A tryptophan on a strand of the target, accompanied in the binding site by two phenylalanines, gave this surface of the UPF0225 protein E5206_04040 from Actinomycetes a distinctly aromatic character. The binder was a nanobody of 122 residues. All structures and outcomes described here were computational predictions, not measurements.

Target sequence: MTYPDAGNCPCLSGEQYSGCCGRFHRGDAEAPTAEQLMRSRYSAFVVLDAGYLLRTWHPDTRPAGLELDPAIQWRRLDIVSTSRGGPLDSEGTVEFQAHFRHDGERGVQHETSRFVRVARRWYYLDGVVAA

Starting nanobody: QVQLQESGGGSVQAGGSLKLSCAASGRTFRKLLAGWFRQAPGQDREFVATIPDFNLIDYADSVKGRFTISRDNAKNTGYLQMNSLKPEDTAVYYCAASRIAFTSRPEDFAYWGQGTQVTVSS

Predicted structure:
């Protein structure tokens, strides 16, 4: 599973993948905030990096197994709001809308996600979907 | 409000296949985490599989490679394809739905079907 190093990062930061979310996926750096972890996890969905998703998932809530559907075409990530989750915090939330197409139909995952920092690493804990 | 109804249960020989369906009423089903659980006599409900709207799929270890969860949001229906069935798969199977984005815990699911019996004989 290879994403071009010089390709634009899926998180739409404007940076190349290799110098943006690719750093986190390779393990060269840890996401320093809840929002950056969220963006890096979105990018992992795009590049089909299930390993990154699992290792950044809190052990208490981590799925038993994980499959990513390559037919999902992720289009855009919008960060709607955040609460805490900064470099000095141990908890944070990120509300986002992740837009996709599947079989010609548009969809959106609209979620408010909780993140916690344990032993100086941020983890996705869980989230609630909006109707 | 979401109402769920399973169908497709029945009896098969070991090694056989069944496909369960979960018909949902209510437009919010498509945005919910859909799941399948099962309960054998004298046991607690056991997680089988979950699928959200965007197909991040989770399976219990005991069914990986044999069961496939899917959903068709246009038909407001979830599915569980069960292949290579074993006697230990005998249970009442429930479809369920949750507003929690990713969970395998039954207590996190607010909506449940009535269940359909699956019996696998040796």
């Amino acid at each position: 599973m290879t994403y071009p190093d010089a390709g634009n990062c899926p998180c739409l930061s404007g940076e190349q993948y290799s110098g943006c979310c690719g750093r986190f996926h390779r393990g060269d750096a840890e996401a320093p905030t809840a929002e950056q972890l969220m963006r890096s996890r979105y990018s992992a969905f795009v590049v089909l990096d299930a390993g990154y998703l699992l290792r950044t998932w809190h052990p208490d809530t981590r799925p038993a197994g994980l499959e990513l559907d390559p037919a999902i075409q992720w289009r855009r990530l919008d960060i709607v709001s955040t609460s805490r989750g900064g470099p000095l915090d141990s908890e944070g939330t990120v509300e986002f809308q992740a837009h996709f197409r599947h079989d010609g139909e548009r969809g959106v995952q609209h979620e408010t996600s909780r993140f916690v920092r344990v032993a100086r690493r941020w983890y996705y804990l869980d989230g609630v979907v909006a109707a | 409000q979401v109402q769920l109804q399973e169908s497709g249960g029945g009896s098969v020989q070991a090694g056989g296949s069944l496909k369960l369906s979960c018909a949902a009423s209510g437009r919010t089903f498509r945005k919910l985490l859909a799941g399948w659980f099962r309960q054998a006599p004298g046991q607690d409900r056991e997680f089988v599989a979950t699928i959200p709207d965007f197909n991040l799929i989770d399976y219990a270890d005991s069914v990986k490679g044999r069961f496939t969860i899917s959903r068709d949001n246009a038909k407001n229906t979830g599915y569980l394809q069960m292949n290579s069935l074993k006697p230990e798969d005998t249970a009442v199977y429930y479809c369920a739905a949750s507003r929690i984005a990713f969970t395998s815990r039954p207590e996190d699911f607010a909506y449940w079907g009535q269940g359909t019996q699956v019996t696998v004989s040796s």

Residues were numbered sequentially along each chain, without an antibody numbering scheme. In the starting model, the nanobody's CDR2 placed F54 against the target's F45, W74, F100 and Q109, and L56 against the target's F45, W57, L66 and L68. Binder I57 made a backbone hydrogen bond with target E67. In CDR3, the backbones of R99 and A101 bonded to those of target V129 and G127, while F102 rested on target W57 and Y124. Each mutant was built from, and compared with, the best design up to that point, termed the incumbent.

With the substitution of D to N at position 53, in CDR2, the predicted interaction was reinforced. The aspartate had only grazed target F100 and V108, whereas the asparagine formed a hydrogen bond to the V108 backbone, and binder R99 gained contact with target V128. An amide can donate a hydrogen bond where a carboxylate cannot, and is less costly to place beside nonpolar groups, which plausibly explained the gain. This mutant became the incumbent.

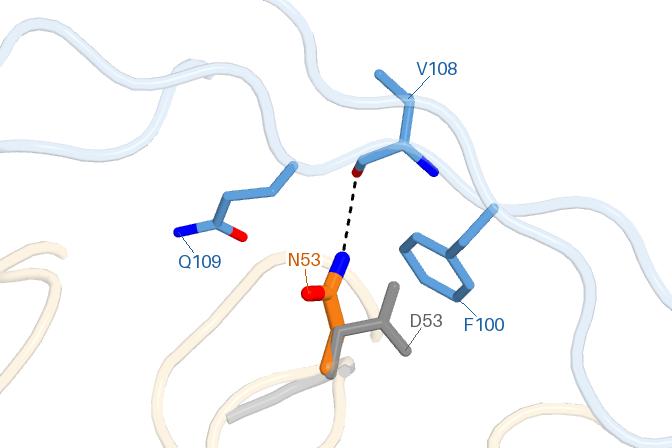
D to N at position 53 beside target F100, V108 and Q109, with the old side chain gray, the new one orange and target residues blue. Dashes in these pictures mark polar contacts in a single prediction; some don't hold up in repeat predictions, and the text doesn't count them.

Combining N to D at position 55, L to P at position 56 and R to G at position 99 made the nanobody bind far worse in the model. Residue 55 left target D69, perhaps through repulsion between like charges, and only brushed target F45. The proline kept target F45 and L66 but lost W57. The glycine preserved the backbone bond to target V129 but gave up the contact with V128. Any of these changes could have contributed, and none was retained.

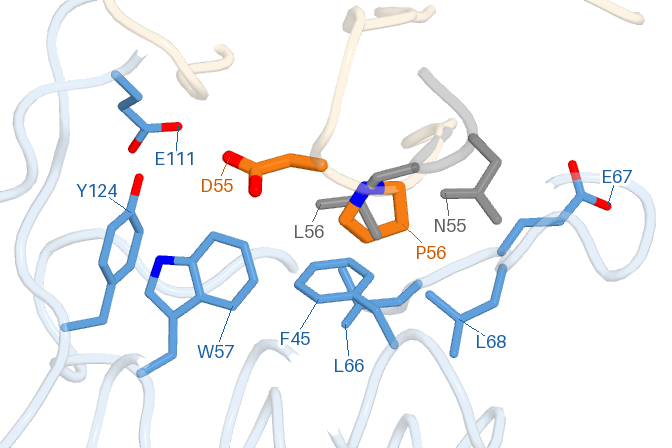
N to D at position 55 and L to P at position 56 near target F45, W57 and L66, with the old binder laid onto the new pose.

For the mutant with F to M at position 102, in CDR3, predicted affinity stayed about level. Methionine lay against target W57 as phenylalanine had, suggesting that a flexible hydrophobic chain could serve here in place of a ring. The incumbent kept its phenylalanine.

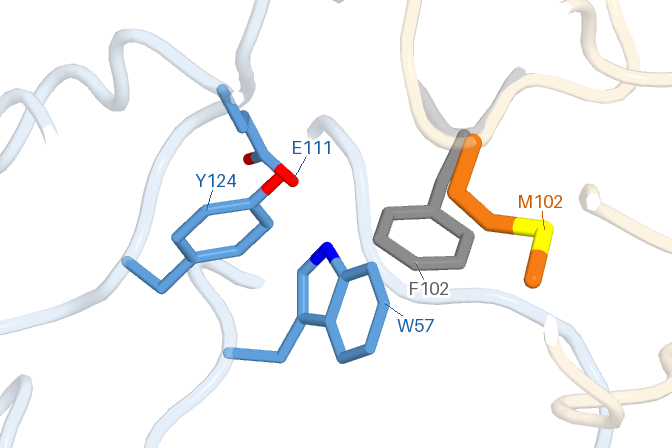
F to M at position 102, with target W57, E111 and Y124.

Taken together, N to S at position 55, I to T at position 57 and D to N at position 58 were a predicted improvement. These CDR2 residues kept their partners on the target: 55 touched D69, 57 bonded through its backbone to E67, and 58 touched P63. The contacts therefore did not explain the gain. Removing a negative charge near a target loop bearing E67 and D69 may have helped, but no substitution was tested separately. All three were carried forward.

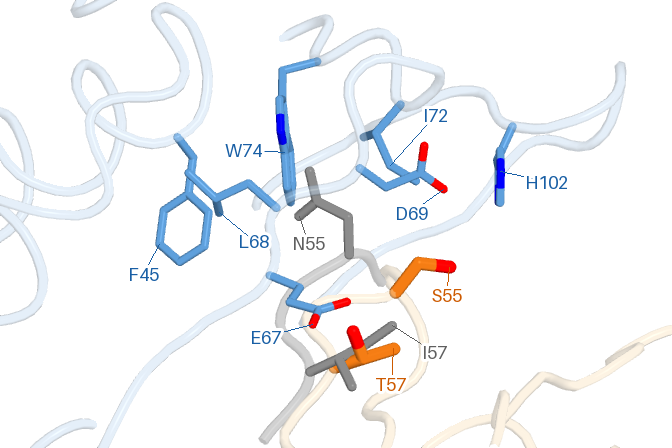
N to S at position 55 and I to T at position 57, near target E67, L68 and D69.

On changing F to G at position 54, the modelled interaction was undermined. The ring had sat against target F45, W74, F100 and Q109, while glycine made only glancing contact with I72, W74, F100 and Q109. Binder R99 also lost a hydrogen bond to the backbone of target V129. The loss of aromatic packing was the likely cost in this background, and phenylalanine was kept.

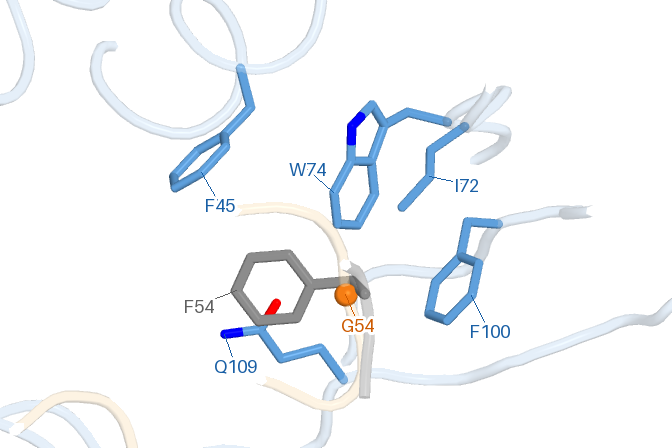
F to G at position 54, with target F45, W74, F100 and Q109.

A mutant carrying L to M at position 32, F to L at position 54 and N to S at position 58 was predicted to bind far worse. In CDR1, residue 32 lost its faint contact with target V129. Leucine at 54 still met target W74 and F100 but no longer F45 or Q109, and serine at 58 exchanged contact with target P63 for a hydrogen bond to the G65 backbone. Reduced packing at 54 was a plausible contributor, although it was not isolated. The mutant was discarded.

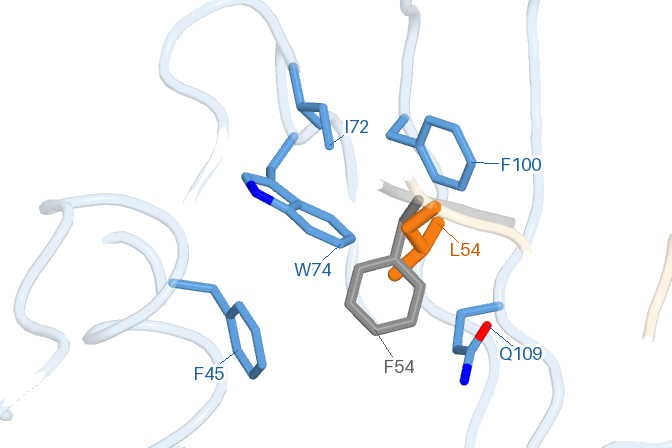
F to L at position 54, with target F45, W74, F100 and Q109.

With T to I at position 28, in CDR1, computed affinity was essentially unchanged. Both side chains leaned on A131, the target's last residue, so extra hydrophobicity apparently offered little at this edge of the site. Threonine remained.

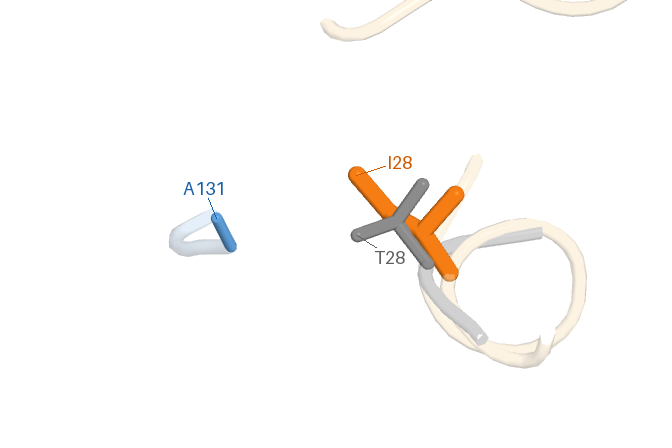
T to I at position 28, beside target A131.

The substitution of L to F at position 56 was a predicted setback. Leucine had contacted target F45, L66 and L68. Phenylalanine kept both leucines and reached target W57, but lost F45. The branched aliphatic chain seemed to fit this hydrophobic patch better than a larger, flat ring, and it was retained.

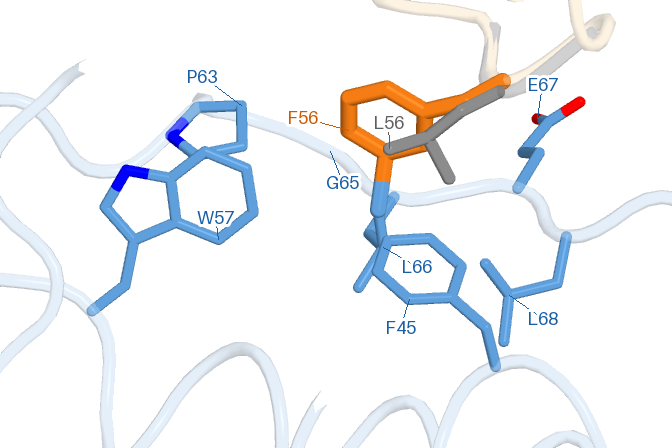
L to F at position 56, with target F45, W57, L66 and L68.

Under the joint substitution of F to L at position 54, I to L at position 100 and F to Y at position 102, the predicted interaction was greatly weakened. Leucine at 54 again missed target F45, though it kept W74, F100 and Q109. Residue 100 still only skimmed target G127 and V128, and residue 102 still rested on target W57. Leucine at 54 had now appeared in two poor mutants, but the tyrosine's added hydroxyl or the altered branching at 100 could also have mattered. The incumbent stood.

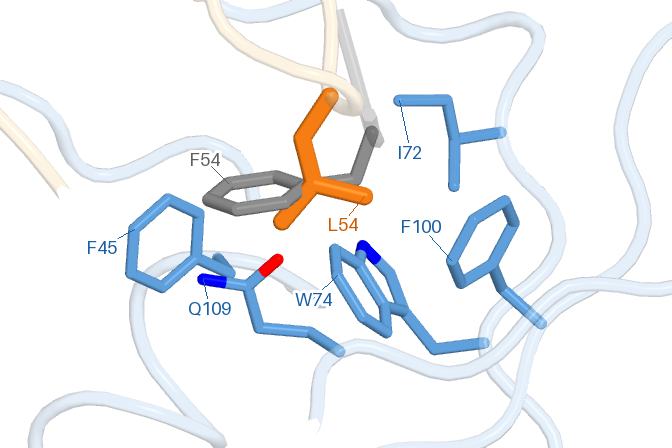
F to L at position 54, among target F45, I72, W74, F100 and Q109.

Changing Y to N at position 59, in CDR2, left the nanobody binding much as before in the model. The tyrosine had lain against target E67, and the asparagine found no consistent partner. That contact evidently contributed little, but the substitution brought no gain and was not adopted.

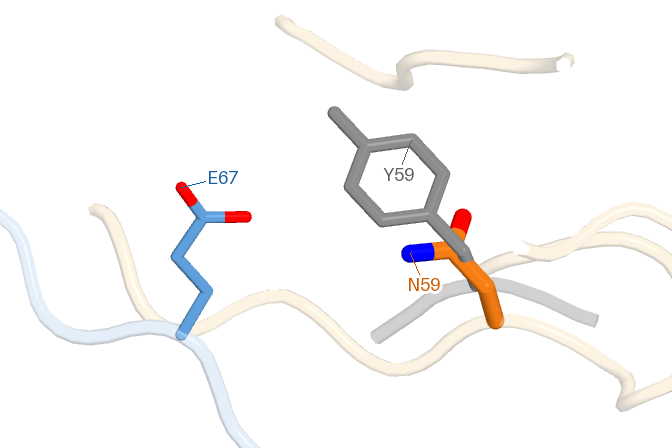
Y to N at position 59, beside target E67.

For A to Y at position 101, in CDR3, predicted affinity fell sharply. Alanine had nestled against target E111 and G127, with a backbone hydrogen bond to the latter. The mutant could not be placed reliably on the target, so its contacts were unknown. A large ring probably could not fit where the two backbones approached so closely. Alanine was kept.

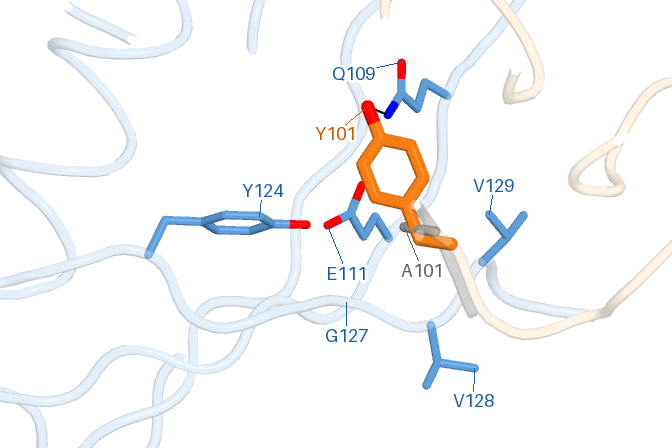
A to Y at position 101, with target E111, Y124 and G127.

The substitution of S to H at position 55 was a predicted improvement. Serine had contacted only target D69, whereas histidine also reached I72 and H102. The imidazole appeared to suit this mixed surface, offering a flat face for packing while remaining polar beside the aspartate. This mutant became the incumbent.

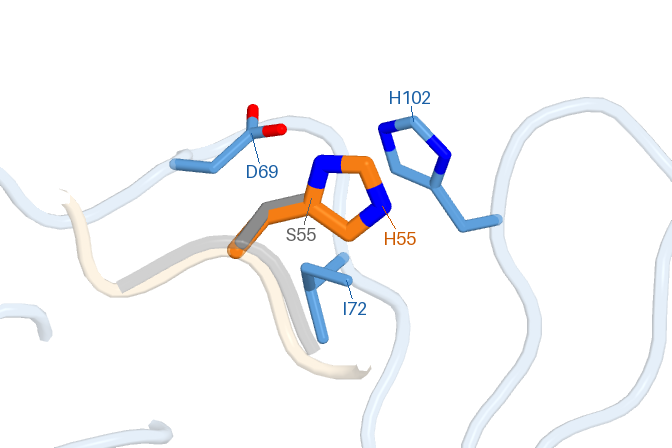
S to H at position 55, with target D69, I72 and H102.

With N to S at position 53, F to W at position 54 and A to T at position 101, the modelled interaction was about as strong as before. Serine lost the hydrogen bond to target V108 and most of the contact with F100, and tryptophan kept target W74, F100 and Q109 but not F45. Threonine preserved the backbone pairing with target G127, added hydrogen bonds to E111 and the G127 backbone, and touched V128 and V129. Binder K31 shifted from target A131 to V129. Gains in CDR3 may have offset losses in CDR2, and position 101 evidently had room for a small polar side chain. None of the substitutions was carried forward.

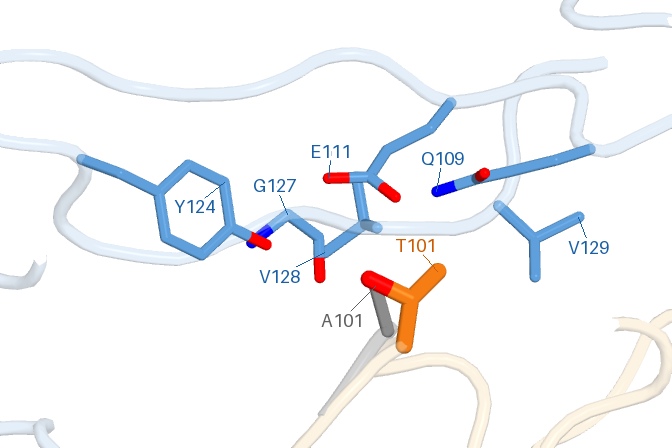
A to T at position 101, with target E111, G127, V128 and V129.

The combination of N to T at position 53, F to G at position 54 and Y to D at position 59 made no appreciable difference to predicted binding. Threonine kept target F100 but lost the bond to V108, and residue 59 lost target E67. Glycine gave up the aromatic packing, but its backbone now formed a hydrogen bond to target Q109, while binder H55 gained one to target D69. These bonds may have compensated for the missing ring, whose removal had been costly in an earlier background without H55. The incumbent was unchanged.

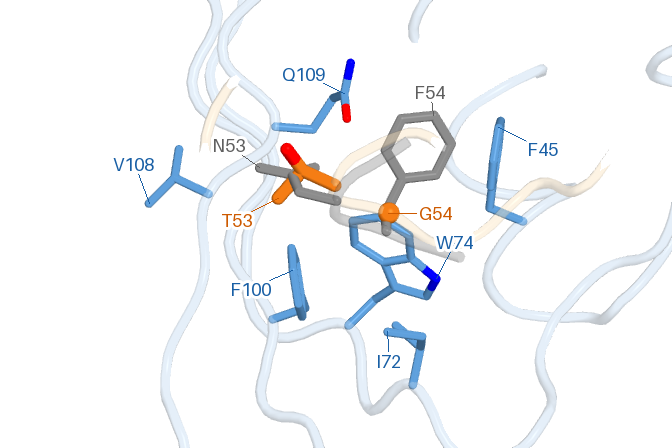
F to G at position 54 and N to T at position 53, with target W74, F100, V108 and Q109.

For the mutant with H to I at position 55, N to P at position 58 and I to T at position 100, computed affinity dropped steeply. No dependable model of the complex emerged. The histidine had contacted target D69, I72 and H102, whereas the other two residues had made only marginal contacts. Loss of the imidazole or a proline-induced distortion of CDR2 could have been responsible, but the causes could not be separated. The mutant was discarded.

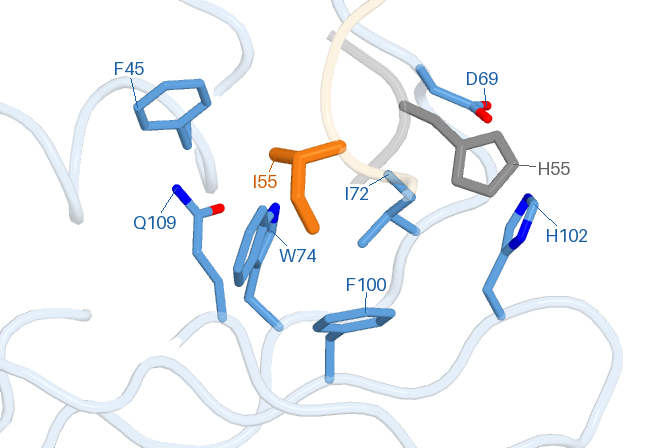
H to I at position 55, with target D69, I72 and H102.

The change of P to T at position 52, in CDR2, was a predicted improvement. Neither residue made lasting contact with the target, but binder H55 gained a hydrogen bond to target H102. The effect was presumably indirect, with removal of the proline letting the loop present the histidine more favorably. This mutant became the incumbent.

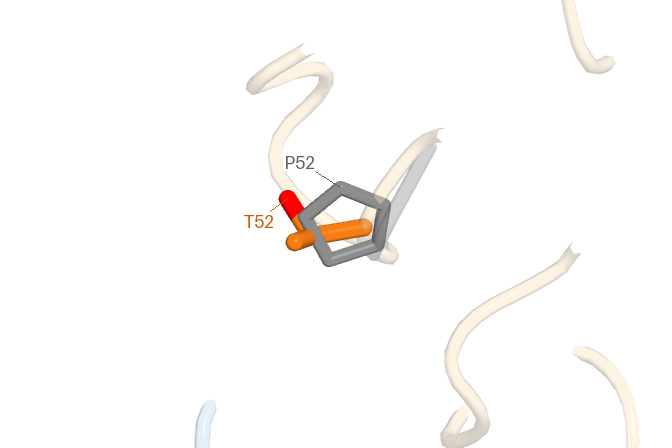
P to T at position 52, with no target residue close enough to be drawn.

With F to V at position 54, N to Y at position 58 and F to I at position 102, the predicted interaction was undermined. Valine kept target W74, F100 and Q109 but lost F45. Isoleucine kept target W57 but lost P63 and L66, which the phenylalanine had reached in this incumbent. Tyrosine settled against target P63 and A64. Binder N53 exchanged its contact with target F100 for a hydrogen bond to Q109, and binder H55 lost its bond to target H102. The additions apparently did not repay these losses, and the substitutions were not retained.

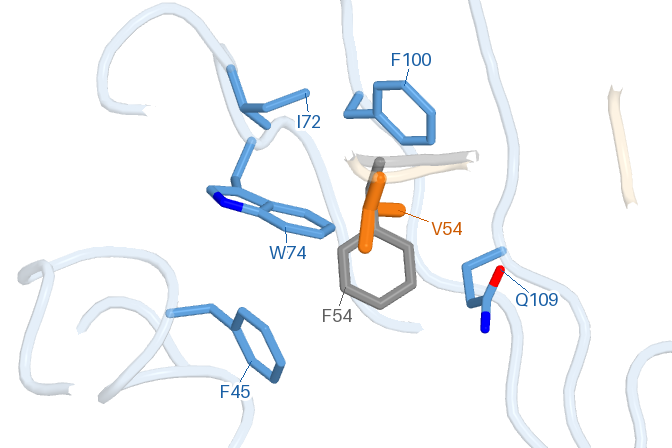
F to V at position 54, with target F45, W74, F100 and Q109.

The best design overall thus carried P to T at position 52, D to N at 53, N to H at 55, I to T at 57 and D to N at 58, all in CDR2. It was predicted to bind far better than the starting nanobody, and its interface was modelled with confidence.

Final nanobody: QVQLQESGGGSVQAGGSLKLSCAASGRTFRKLLAGWFRQAPGQDREFVATITNFHLTNYADSVKGRFTISRDNAKNTGYLQMNSLKPEDTAVYYCAASRIAFTSRPEDFAYWGQGTQVTVSS

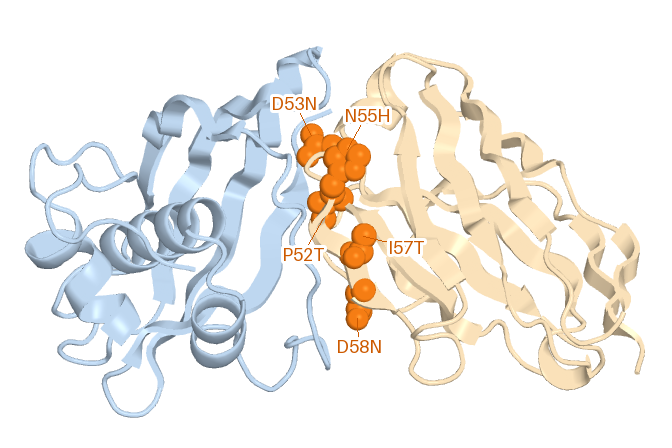
The whole final complex, with the target pale blue, the binder pale orange and side chains that differ from the start as orange spheres.

Overall, the predictions favored a binder with a hydrophobic center in CDR2 and uncharged polar residues around it. At the center were phenylalanine at binder position 54, against target F45, W74, F100 and Q109, and leucine at 56, against target F45, L66 and L68. Around them, the predictions favored asparagine at 53 to bond with the target's V108 backbone, histidine at 55 to meet target D69, I72 and H102, and threonine in place of proline at 52. Threonine at 57 and asparagine at 58 were supported only as part of a group. Backbone hydrogen bonds from binder 57, 99 and 101 to target E67, V129 and G127 completed the interface, with a small residue at 101 and phenylalanine or methionine at 102 against target W57. Positions 28 and 59 tolerated the changes tried.

The predictions disfavored a bulky ring at binder position 101, phenylalanine at 56 and aspartate at 53. Smaller residues at 54 accompanied weaker predicted binding except where new hydrogen bonds appeared to compensate. Aspartate or isoleucine at 55 and proline at 56 or 58 were also suspect, although each was seen only alongside other substitutions.